Client: What is the target, and where does the binder sit?

Consultant: It is a VapC family toxin from a type II toxin-antitoxin system of Acidobacteriota. The site combines hydrophobic strand residues with neighboring loops and charged helical surfaces.

Client: Here is the target sequence: MNLLIDTDVLSFTYKKDSRSTLYESYLKENFLIISFMTLAELNLWTLRNNWGEKRKNNLAEFLKDYLVIYADEKLCEIWAEIKSDAHRKGRPIETADAWVAAVALMFNIPLVTNNRKHFENVGNLQIISEA

And here is the starting minibinder, 71 residues long: RSLTVEELADEFSASLGRGGNPTERILESALETLRNRARRLSESGDDDDAEAVERAARDFIASLAEQARRR

Predicted complex (target, then binder):
Amino acid sequence: MNLLIDTDVLSFTYKKDSRSTLYESYLKENFLIISFMTLAELNLWTLRNNWGEKRKNNLAEFLKDYLVIYADEKLCEIWAEIKSDAHRKGRPIETADAWVAAVALMFNIPLVTNNRKHFENVGNLQIISEA
Amino acid sequence: RSLTVEELADEFSASLGRGGNPTERILESALETLRNRARRLSESGDDDDAEAVERAARDFIASLAEQARRR
């Protein structure tokens, strides 16, 4: 399968958090995709923790196993539809989560997340969660 | 079915031409990701997992090719 990995699950795996064992088979057996928004969140994390070059390079090597999807006009259209629909339903979605959801819908692939509640109201989104 | 990931990607790229097409950039990135991932899995003795990942990547690339034809 092709799977979109949310920032939280990616984080568990990188840090070897005990929760990563719940997702191990998904991550080992499948082709893994992340949103540019996940990349942005990880870069922010490195700045907030004052990482030096060695630690940043280790993260960059880890990320080579993931396909990064960057925004284009089509993704921007899907993002806007998600935001508009969530607003209309009275259940607004966080901006970063909407980018993650947009990638999953663009390629019609399941999203692997430990935060099902953040995404459960996005139409047509397939969610895999062990939370 | 009998095409390797590289052969499928080559056919797709030839059909699009060059010019910074967003789908072509995704294709190039997917191939690089697959090579890195398959190499690491094989080096750790996880050859069955490497084969599963390659199969999934072939499906993704085929899906990209289908989307490009509808444009």
């Amino acid at each position: 399968m092709n799977l979109l990995i949310d920032t939280d699950v990616l984080s568990f795996t990188y840090k070897k958090d005990s929760r990563s064992t719940l997702y191990e088979s998904y991550l080992k057996e499948n082709f893994l995709i992340i949103s540019f928004m996940t990349l942005a969140e990880l870069n922010l994390w490195t700045l907030r923790n004052n990482w030096g070059e060695k630690r940043k390079n280790n993260l960059a090597e880890f990320l080579k196993d993931y396909l990064v999807i960057y925004a284009d006009e089509k993704l921007c259209e899907i993002w806007a539809e998600i935001k508009s629909d969530a607003h209309r339903k009275g259940r607004p979605i966080e901006t970063a989560d909407a980018w993650v959801a947009a990638v999953a819908l663009m390629f019609n692939i399941p999203l692997v997340t430990n935060n099902r509640k953040h995404f459960e109201n996005v139409g047509n989104l397939q969610i895999i969660s062990e939370a | 079915r009998s095409l390797t990931v590289e052969e499928l990607a080559d056919e797709f790229s030839a059909s699009l031409g060059r010019g910074g097409n967003p789908t072509e950039r995704i294709l190039e990135s997917a191939l690089e990701t697959l090579r890195n991932r398959a190499r690491r899995l094989s080096e750790s003795g996880d050859d069955d997992d490497a084969e599963a990942v390659e199969r999934a990547a072939r499906d993704f690339i085929a899906s990209l090719a289908e989307q490009a034809r509808r444009r």

How are mutants judged?

Consultant: Each effect reflects how a computer model rates the interface, so structures and outcomes alike are computed rather than measured. Every mutant is compared with the parent sequence, meaning the best design so far. All swaps are in the binder.

Client: What happens with Arg37→Pro and Phe60→Leu?

Consultant: Arg37, in helix 2, hydrogen-bonds to the target backbone at Leu27, Lys28 and Asn30. Phe60, in helix 3, rests against target Asn2, Phe31, Ile33, Leu67 and Phe107. Predicted affinity decreases sharply, and no reliable binding arrangement emerges. Proline probably costs those bonds and distorts the helix, while leucine may underfill the hydrophobic patch.

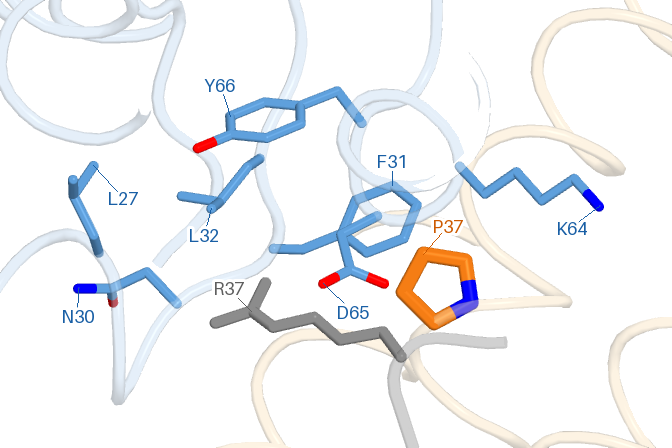
Arg37→Pro laid onto the parent's pose near target Leu27, Asn30 and Asp65, with the old side chain gray, the new one orange and target residues blue. Throughout, dashed lines are the polar contacts of just the one model drawn; some don't hold up in repeat predictions, and the text doesn't count them.

Client: And Ser29→Val with Ala56→Val?

Consultant: Ser29, in helix 2, grazes target Leu67. Ala56, in helix 3, sits against target Met1 and Phe31, its backbone hydrogen-bonded to Asn2. The calculation strongly disfavors this mutant and cannot place it with confidence. Branched valine suits helices poorly and may crowd position 56, though either swap could be responsible.

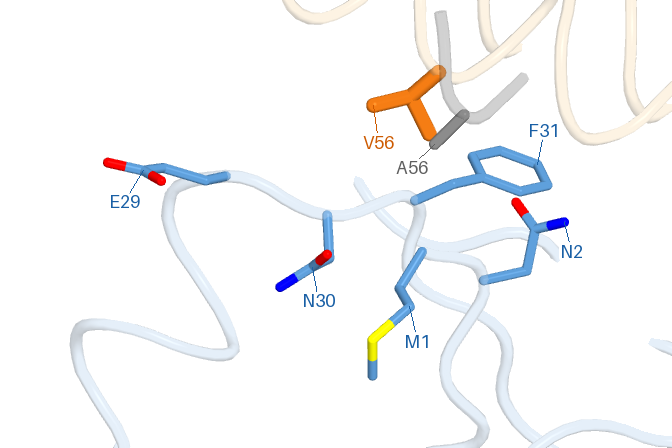
Ala56→Val beside target Met1, Asn2 and Phe31.

Client: What about Ala30→Leu and Arg37→Met?

Consultant: Ala30, in helix 2, contacts target Leu67, and Arg37 lies against target Leu32 and Asp65 besides bonding to the backbone. The pair is far inferior by the score, with no trustworthy pose. Methionine is long but its side chain donates no hydrogen bonds, and leucine may be too large for alanine's space.

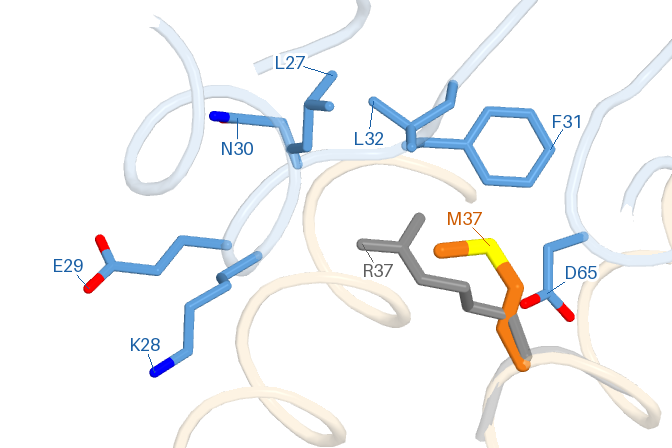
Arg37→Met near target Leu27, Lys28, Asn30 and Asp65.

Client: How do Arg40→Lys and Ala56→Leu fare?

Consultant: Arg40, in helix 2, forms salt bridges with target Glu61 and Asp65, while Ala56 tucks against target Met1 and Phe31. These swaps are predicted to destabilize the complex greatly, leaving its geometry uncertain. Because lysine keeps the charge, crowding at position 56 seems the likelier cause, though neither swap is isolated.

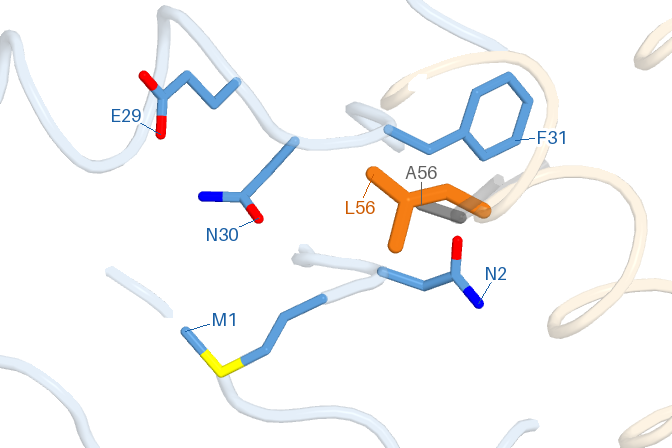
Ala56→Leu beside target Met1, Asn2 and Phe31.

Client: And Arg37→Ala alone?

Consultant: That replaces the side chain reaching the target backbone at Leu27, Lys28 and Asn30. There is a large decrease in predicted affinity, and the binder has no dependable placement. Alanine suits helices well, so the loss of arginine's contacts and charge is the likely reason.

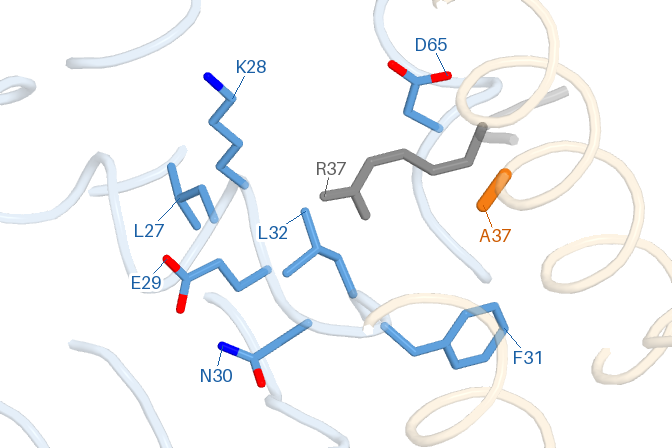
Arg37→Ala laid onto the parent's pose near target Leu27, Lys28 and Asn30.

Client: What do Asp49→Val and Val53→Phe do?

Consultant: Both lie in helix 3. Asp49 forms a salt bridge with target Lys28, close to the like-charged Glu29, and Val53 touches target Asn30. The mutant is disfavored by the calculation. Val49 contacts target Lys28 and Glu29 without the bridge, while Phe53 meets target Phe31 and makes a backbone-to-backbone hydrogen bond with Glu29. Binder Arg37 and Ala56 lose their bonds to target Asn30 and Asn2, respectively, suggesting that the new packing disturbs neighboring polar contacts.

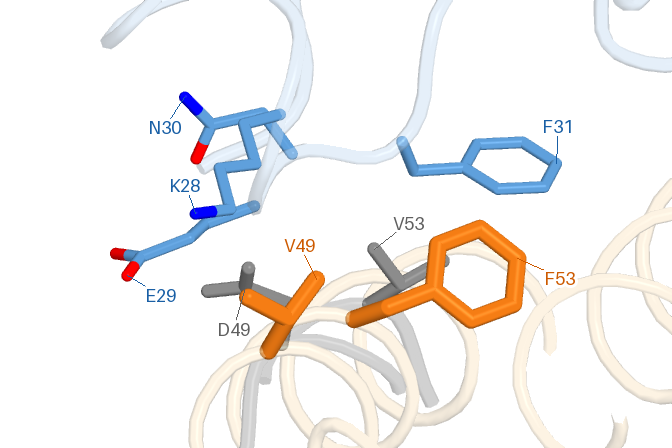
Asp49→Val and Val53→Phe with target Lys28, Glu29, Asn30 and Phe31.

Client: What about Ala30→Met with Ala57→Gly?

Consultant: Ala30 touches target Leu67, and Ala57, in helix 3, touches target Phe31. Predicted affinity decreases. Met30 still meets that leucine, but Gly57 only brushes target Asn2 and Phe31. Target Phe31 trades binder Ala56 for Leu34 and Val53, and helix 2 loses some contact with target Lys64 and Asp65. Glycine may loosen helix 3, or methionine may nudge helix 2 aside.

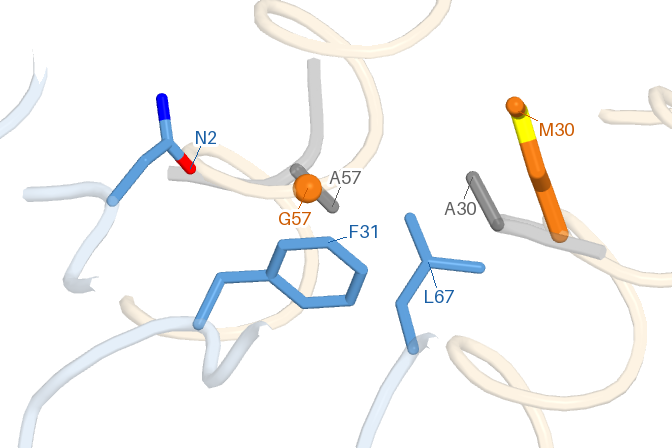
Ala30→Met and Ala57→Gly with target Asn2, Phe31 and Leu67.

Client: And Ser63→Arg with Gln67→Leu?

Consultant: Farther along helix 3, Ser63 has no consistent partner, and Gln67 skims target Met106 and Phe107. Predicted affinity increases, and this mutant becomes the parent sequence. Arg63 hydrogen-bonds to the target backbone at Phe107 and Asn108 and touches Ile109. Binder Leu67 settles against target Phe107, which binder Leu64 no longer contacts. The new bonds, the hydrophobic contact or both could explain the gain.

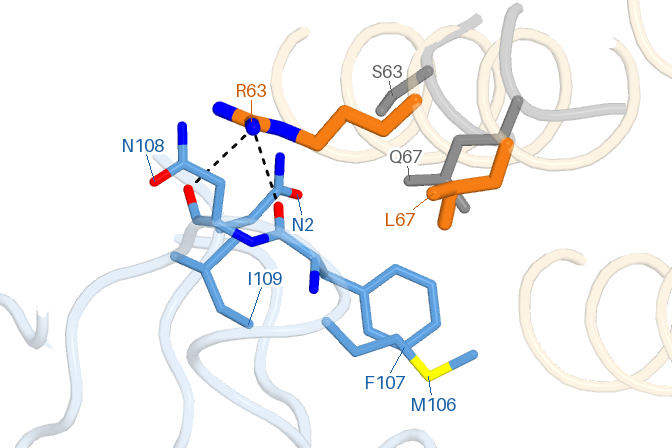
Ser63→Arg and Gln67→Leu near target Met106, Phe107, Asn108 and Ile109.

Client: How does Pro22→Tyr fare?

Consultant: Pro22, early in helix 2, makes no lasting contact with the target. The calculation favors the swap, so it joins the parent sequence. Tyr22 hydrogen-bonds to the backbone of target Tyr70 and lies against Tyr70, Ala71, Asp72 and Met106. Binder Ile26 also gains contact with target Ile69. The large ring probably extends the interface to a surface proline cannot reach.

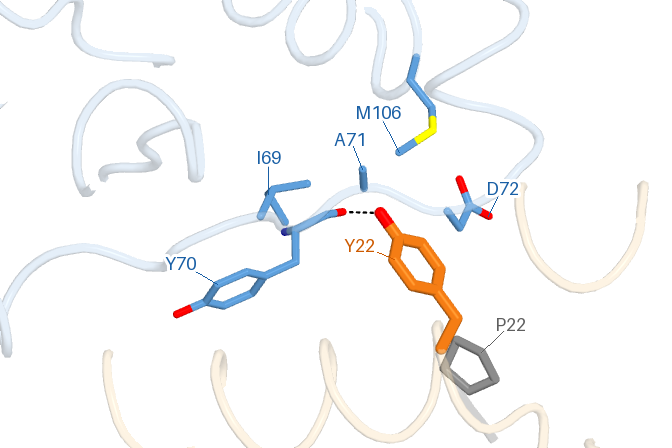
Pro22→Tyr with target Ile69, Tyr70, Ala71, Asp72 and Met106.

Client: What happens with Ser29→Phe and Arg40→Trp?

Consultant: Ser29 lightly touches target Leu67, and in this parent Arg40 forms a salt bridge with target Asp65. By the score the mutant is far inferior, and its pose is unresolved. Tryptophan cannot keep the charge pair, and either bulky ring might obstruct helix 2's approach.

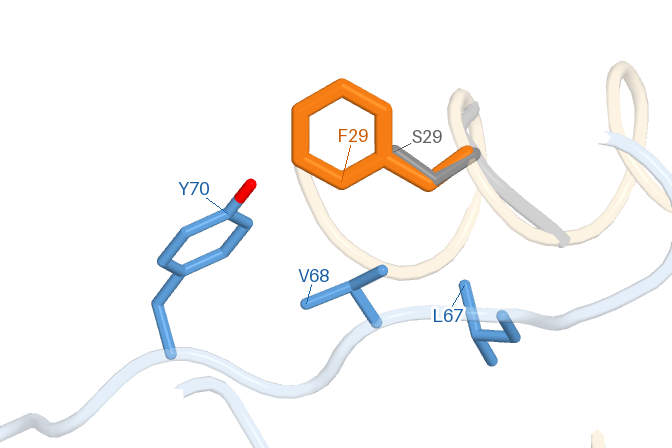
Ser29→Phe near target Leu67, Val68 and Tyr70.

Client: And Asn36→His with Arg37→Lys?

Consultant: Asn36, in helix 2, touches target Lys64 and bonds to its backbone, while Arg37 holds the target backbone at Leu27, Lys28 and Asn30. The pair is predicted to stabilize the complex, and both swaps are carried forward. His36 contacts target Lys64 and Asp65, hydrogen-bonding to the latter. Lys37 keeps the bonds to target Leu27 and Asn30, and binder Leu41 now reaches target Lys28. Unlike proline, methionine or alanine, lysine remains a positive hydrogen-bond donor, which probably explains its fit. Which swap supplies the gain is unknown.

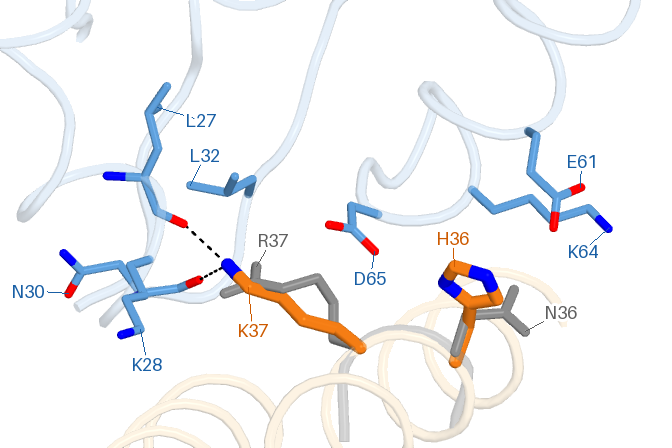
Asn36→His and Arg37→Lys near target Leu27, Asn30, Lys64 and Asp65.

Client: What do Tyr22→Lys and Ala52→Tyr do?

Consultant: Tyr22 covers target Tyr70 through Asp72 and Met106, while Ala52, in helix 3, scarcely reaches target Glu29. This combination is predicted to destabilize the complex. Lys22 contacts only target Asp72, binder Ile26 loses target Ile69, and Tyr52 adds no real contact. Losing the ring at position 22 is the more plausible cause.

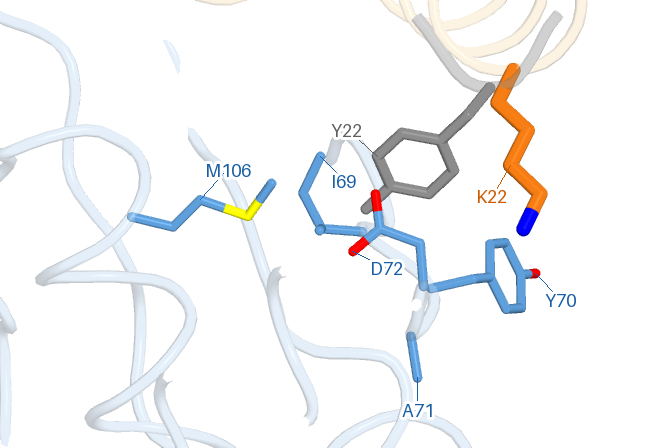
Tyr22→Lys with target Ile69, Tyr70, Ala71, Asp72 and Met106.

Client: What about Leu34→Tyr with Ala52→Ser?

Consultant: Leu34, in helix 2, grazes target Phe31, as Ala52 does target Glu29. Predicted affinity is about the same, so the parent sequence stays. Tyr34 remains marginal, while Ser52 hydrogen-bonds to the backbone of target Glu29. Binder Phe60 and Arg63 also gain bonds to target Asn2. The contacts do not explain why no benefit follows.

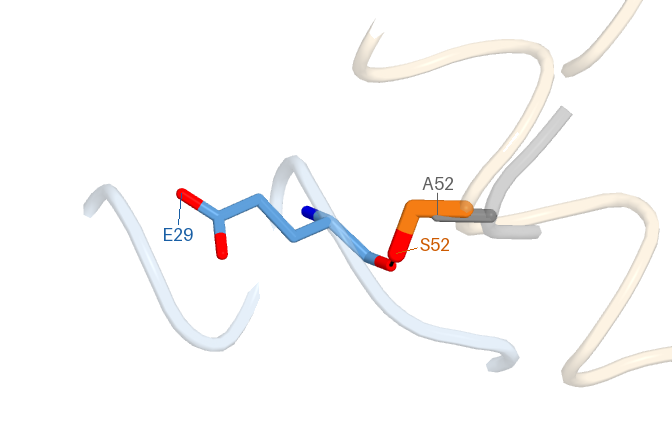
Ala52→Ser beside target Glu29.

Client: And Asn21→Ala with Arg71→Gln?

Consultant: Asn21, in helix 2, has no regular target partner. Arg71, at the binder's tail, forms a salt bridge with target Asp72 and touches Lys74. The calculation shows no clear preference, and neither swap is kept. Ala21 stays out of contact, and Gln71 merely brushes target Lys74. The lost bridge may be worth little at a mobile chain end.

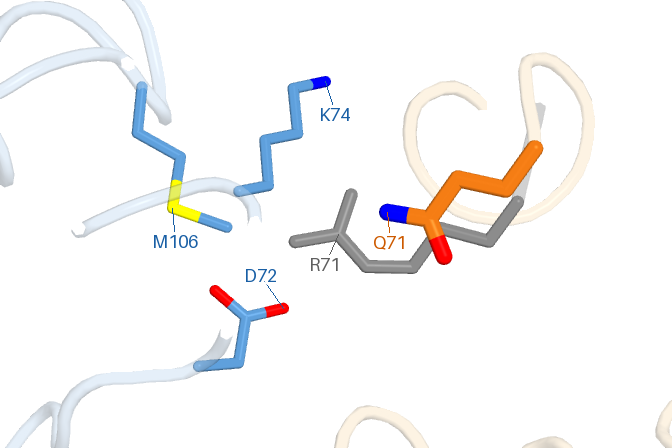
Arg71→Gln near target Asp72, Lys74 and Met106.

Client: How do Ala50→Leu and Ala52→Ser fare?

Consultant: In helix 3, Ala50 makes no sustained target contact, and Ala52 just reaches target Glu29. Predicted affinity decreases steeply, with no credible pose. Since Ser52 is tolerated alongside Tyr34, suspicion falls on Leu50. It might disrupt the binder's own packing, but the interface contacts offer no explanation.

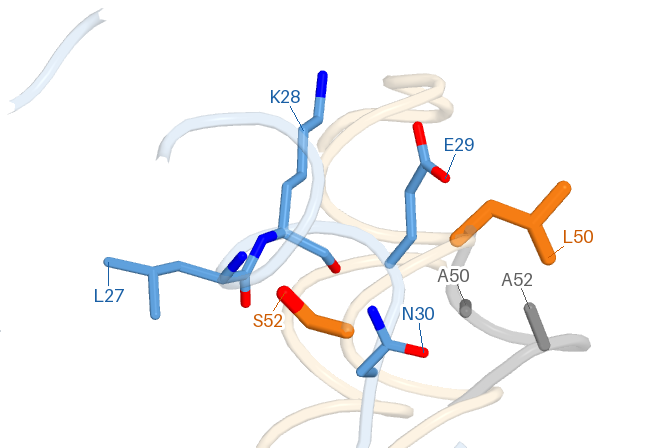
Ala50→Leu and Ala52→Ser laid onto the parent's pose near target Leu27, Lys28, Glu29 and Asn30.

Client: What happens with Leu3→Lys?

Consultant: Leu3 lies in the binder's opening loop, with no persistent target contact. The mutant is roughly equivalent by the score and is not kept. Lys3 finds no partner either, which probably accounts for the indifference.

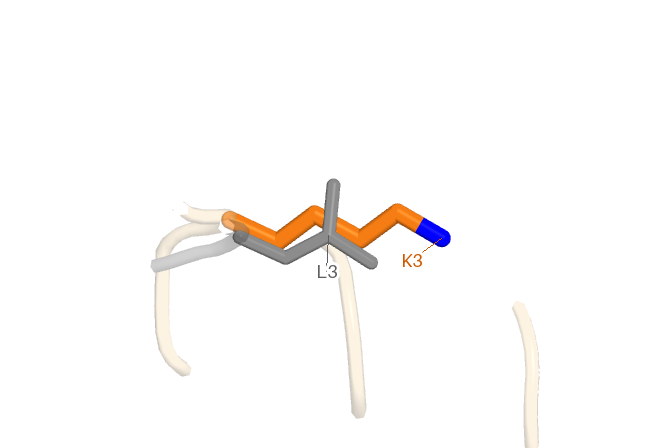
Leu3→Lys, with no target residue close enough to be drawn.

Client: Which design is best overall?

Consultant: The one carrying Pro22→Tyr, Asn36→His, Arg37→Lys, Ser63→Arg and Gln67→Leu. It is far superior to the start by the score, and its interface is predicted with confidence.

Its sequence is: RSLTVEELADEFSASLGRGGNYTERILESALETLRHKARRLSESGDDDDAEAVERAARDFIARLAELARRR

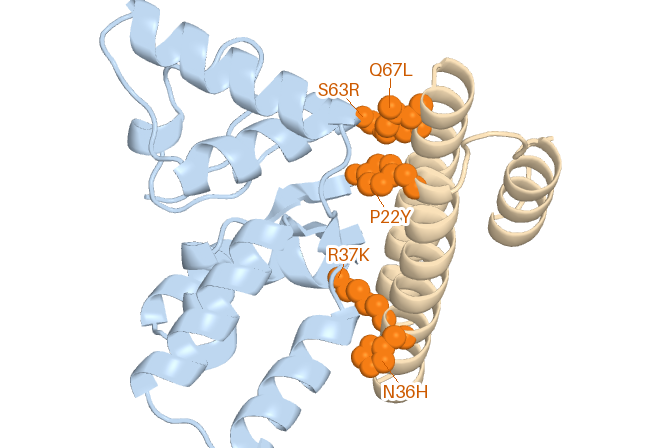
The whole final complex, with the target pale blue, the binder pale orange and side chains that differ from the start as orange spheres.

Client: So what does this target want from a binder?

Consultant: The predictions favor two helices fitted closely over target Phe31, Leu67 and Phe107. Binder Phe60 spans that patch, with Thr33 alongside and small alanines at 30, 56 and 57. They also favor extending the interface with a tyrosine at binder position 22, against the target's Tyr70 loop, and with the pair Arg63 and Leu67 around target Phe107.

Around that core, the calculation prefers a long, positive donor at binder position 37 for the target's backbone carbonyls. The favored design also faces target Asp65 with His36 and Arg40, and target Lys28 with Asp46 and Asp49.

The clearest thing to avoid is stripping position 37 of its donor. On evidence from paired swaps only, the predictions also discourage enlarging binder positions 29, 30, 50, 53 or 56, putting glycine at 57, removing the rings at 22 or 60, and losing the charges at 40 or 49.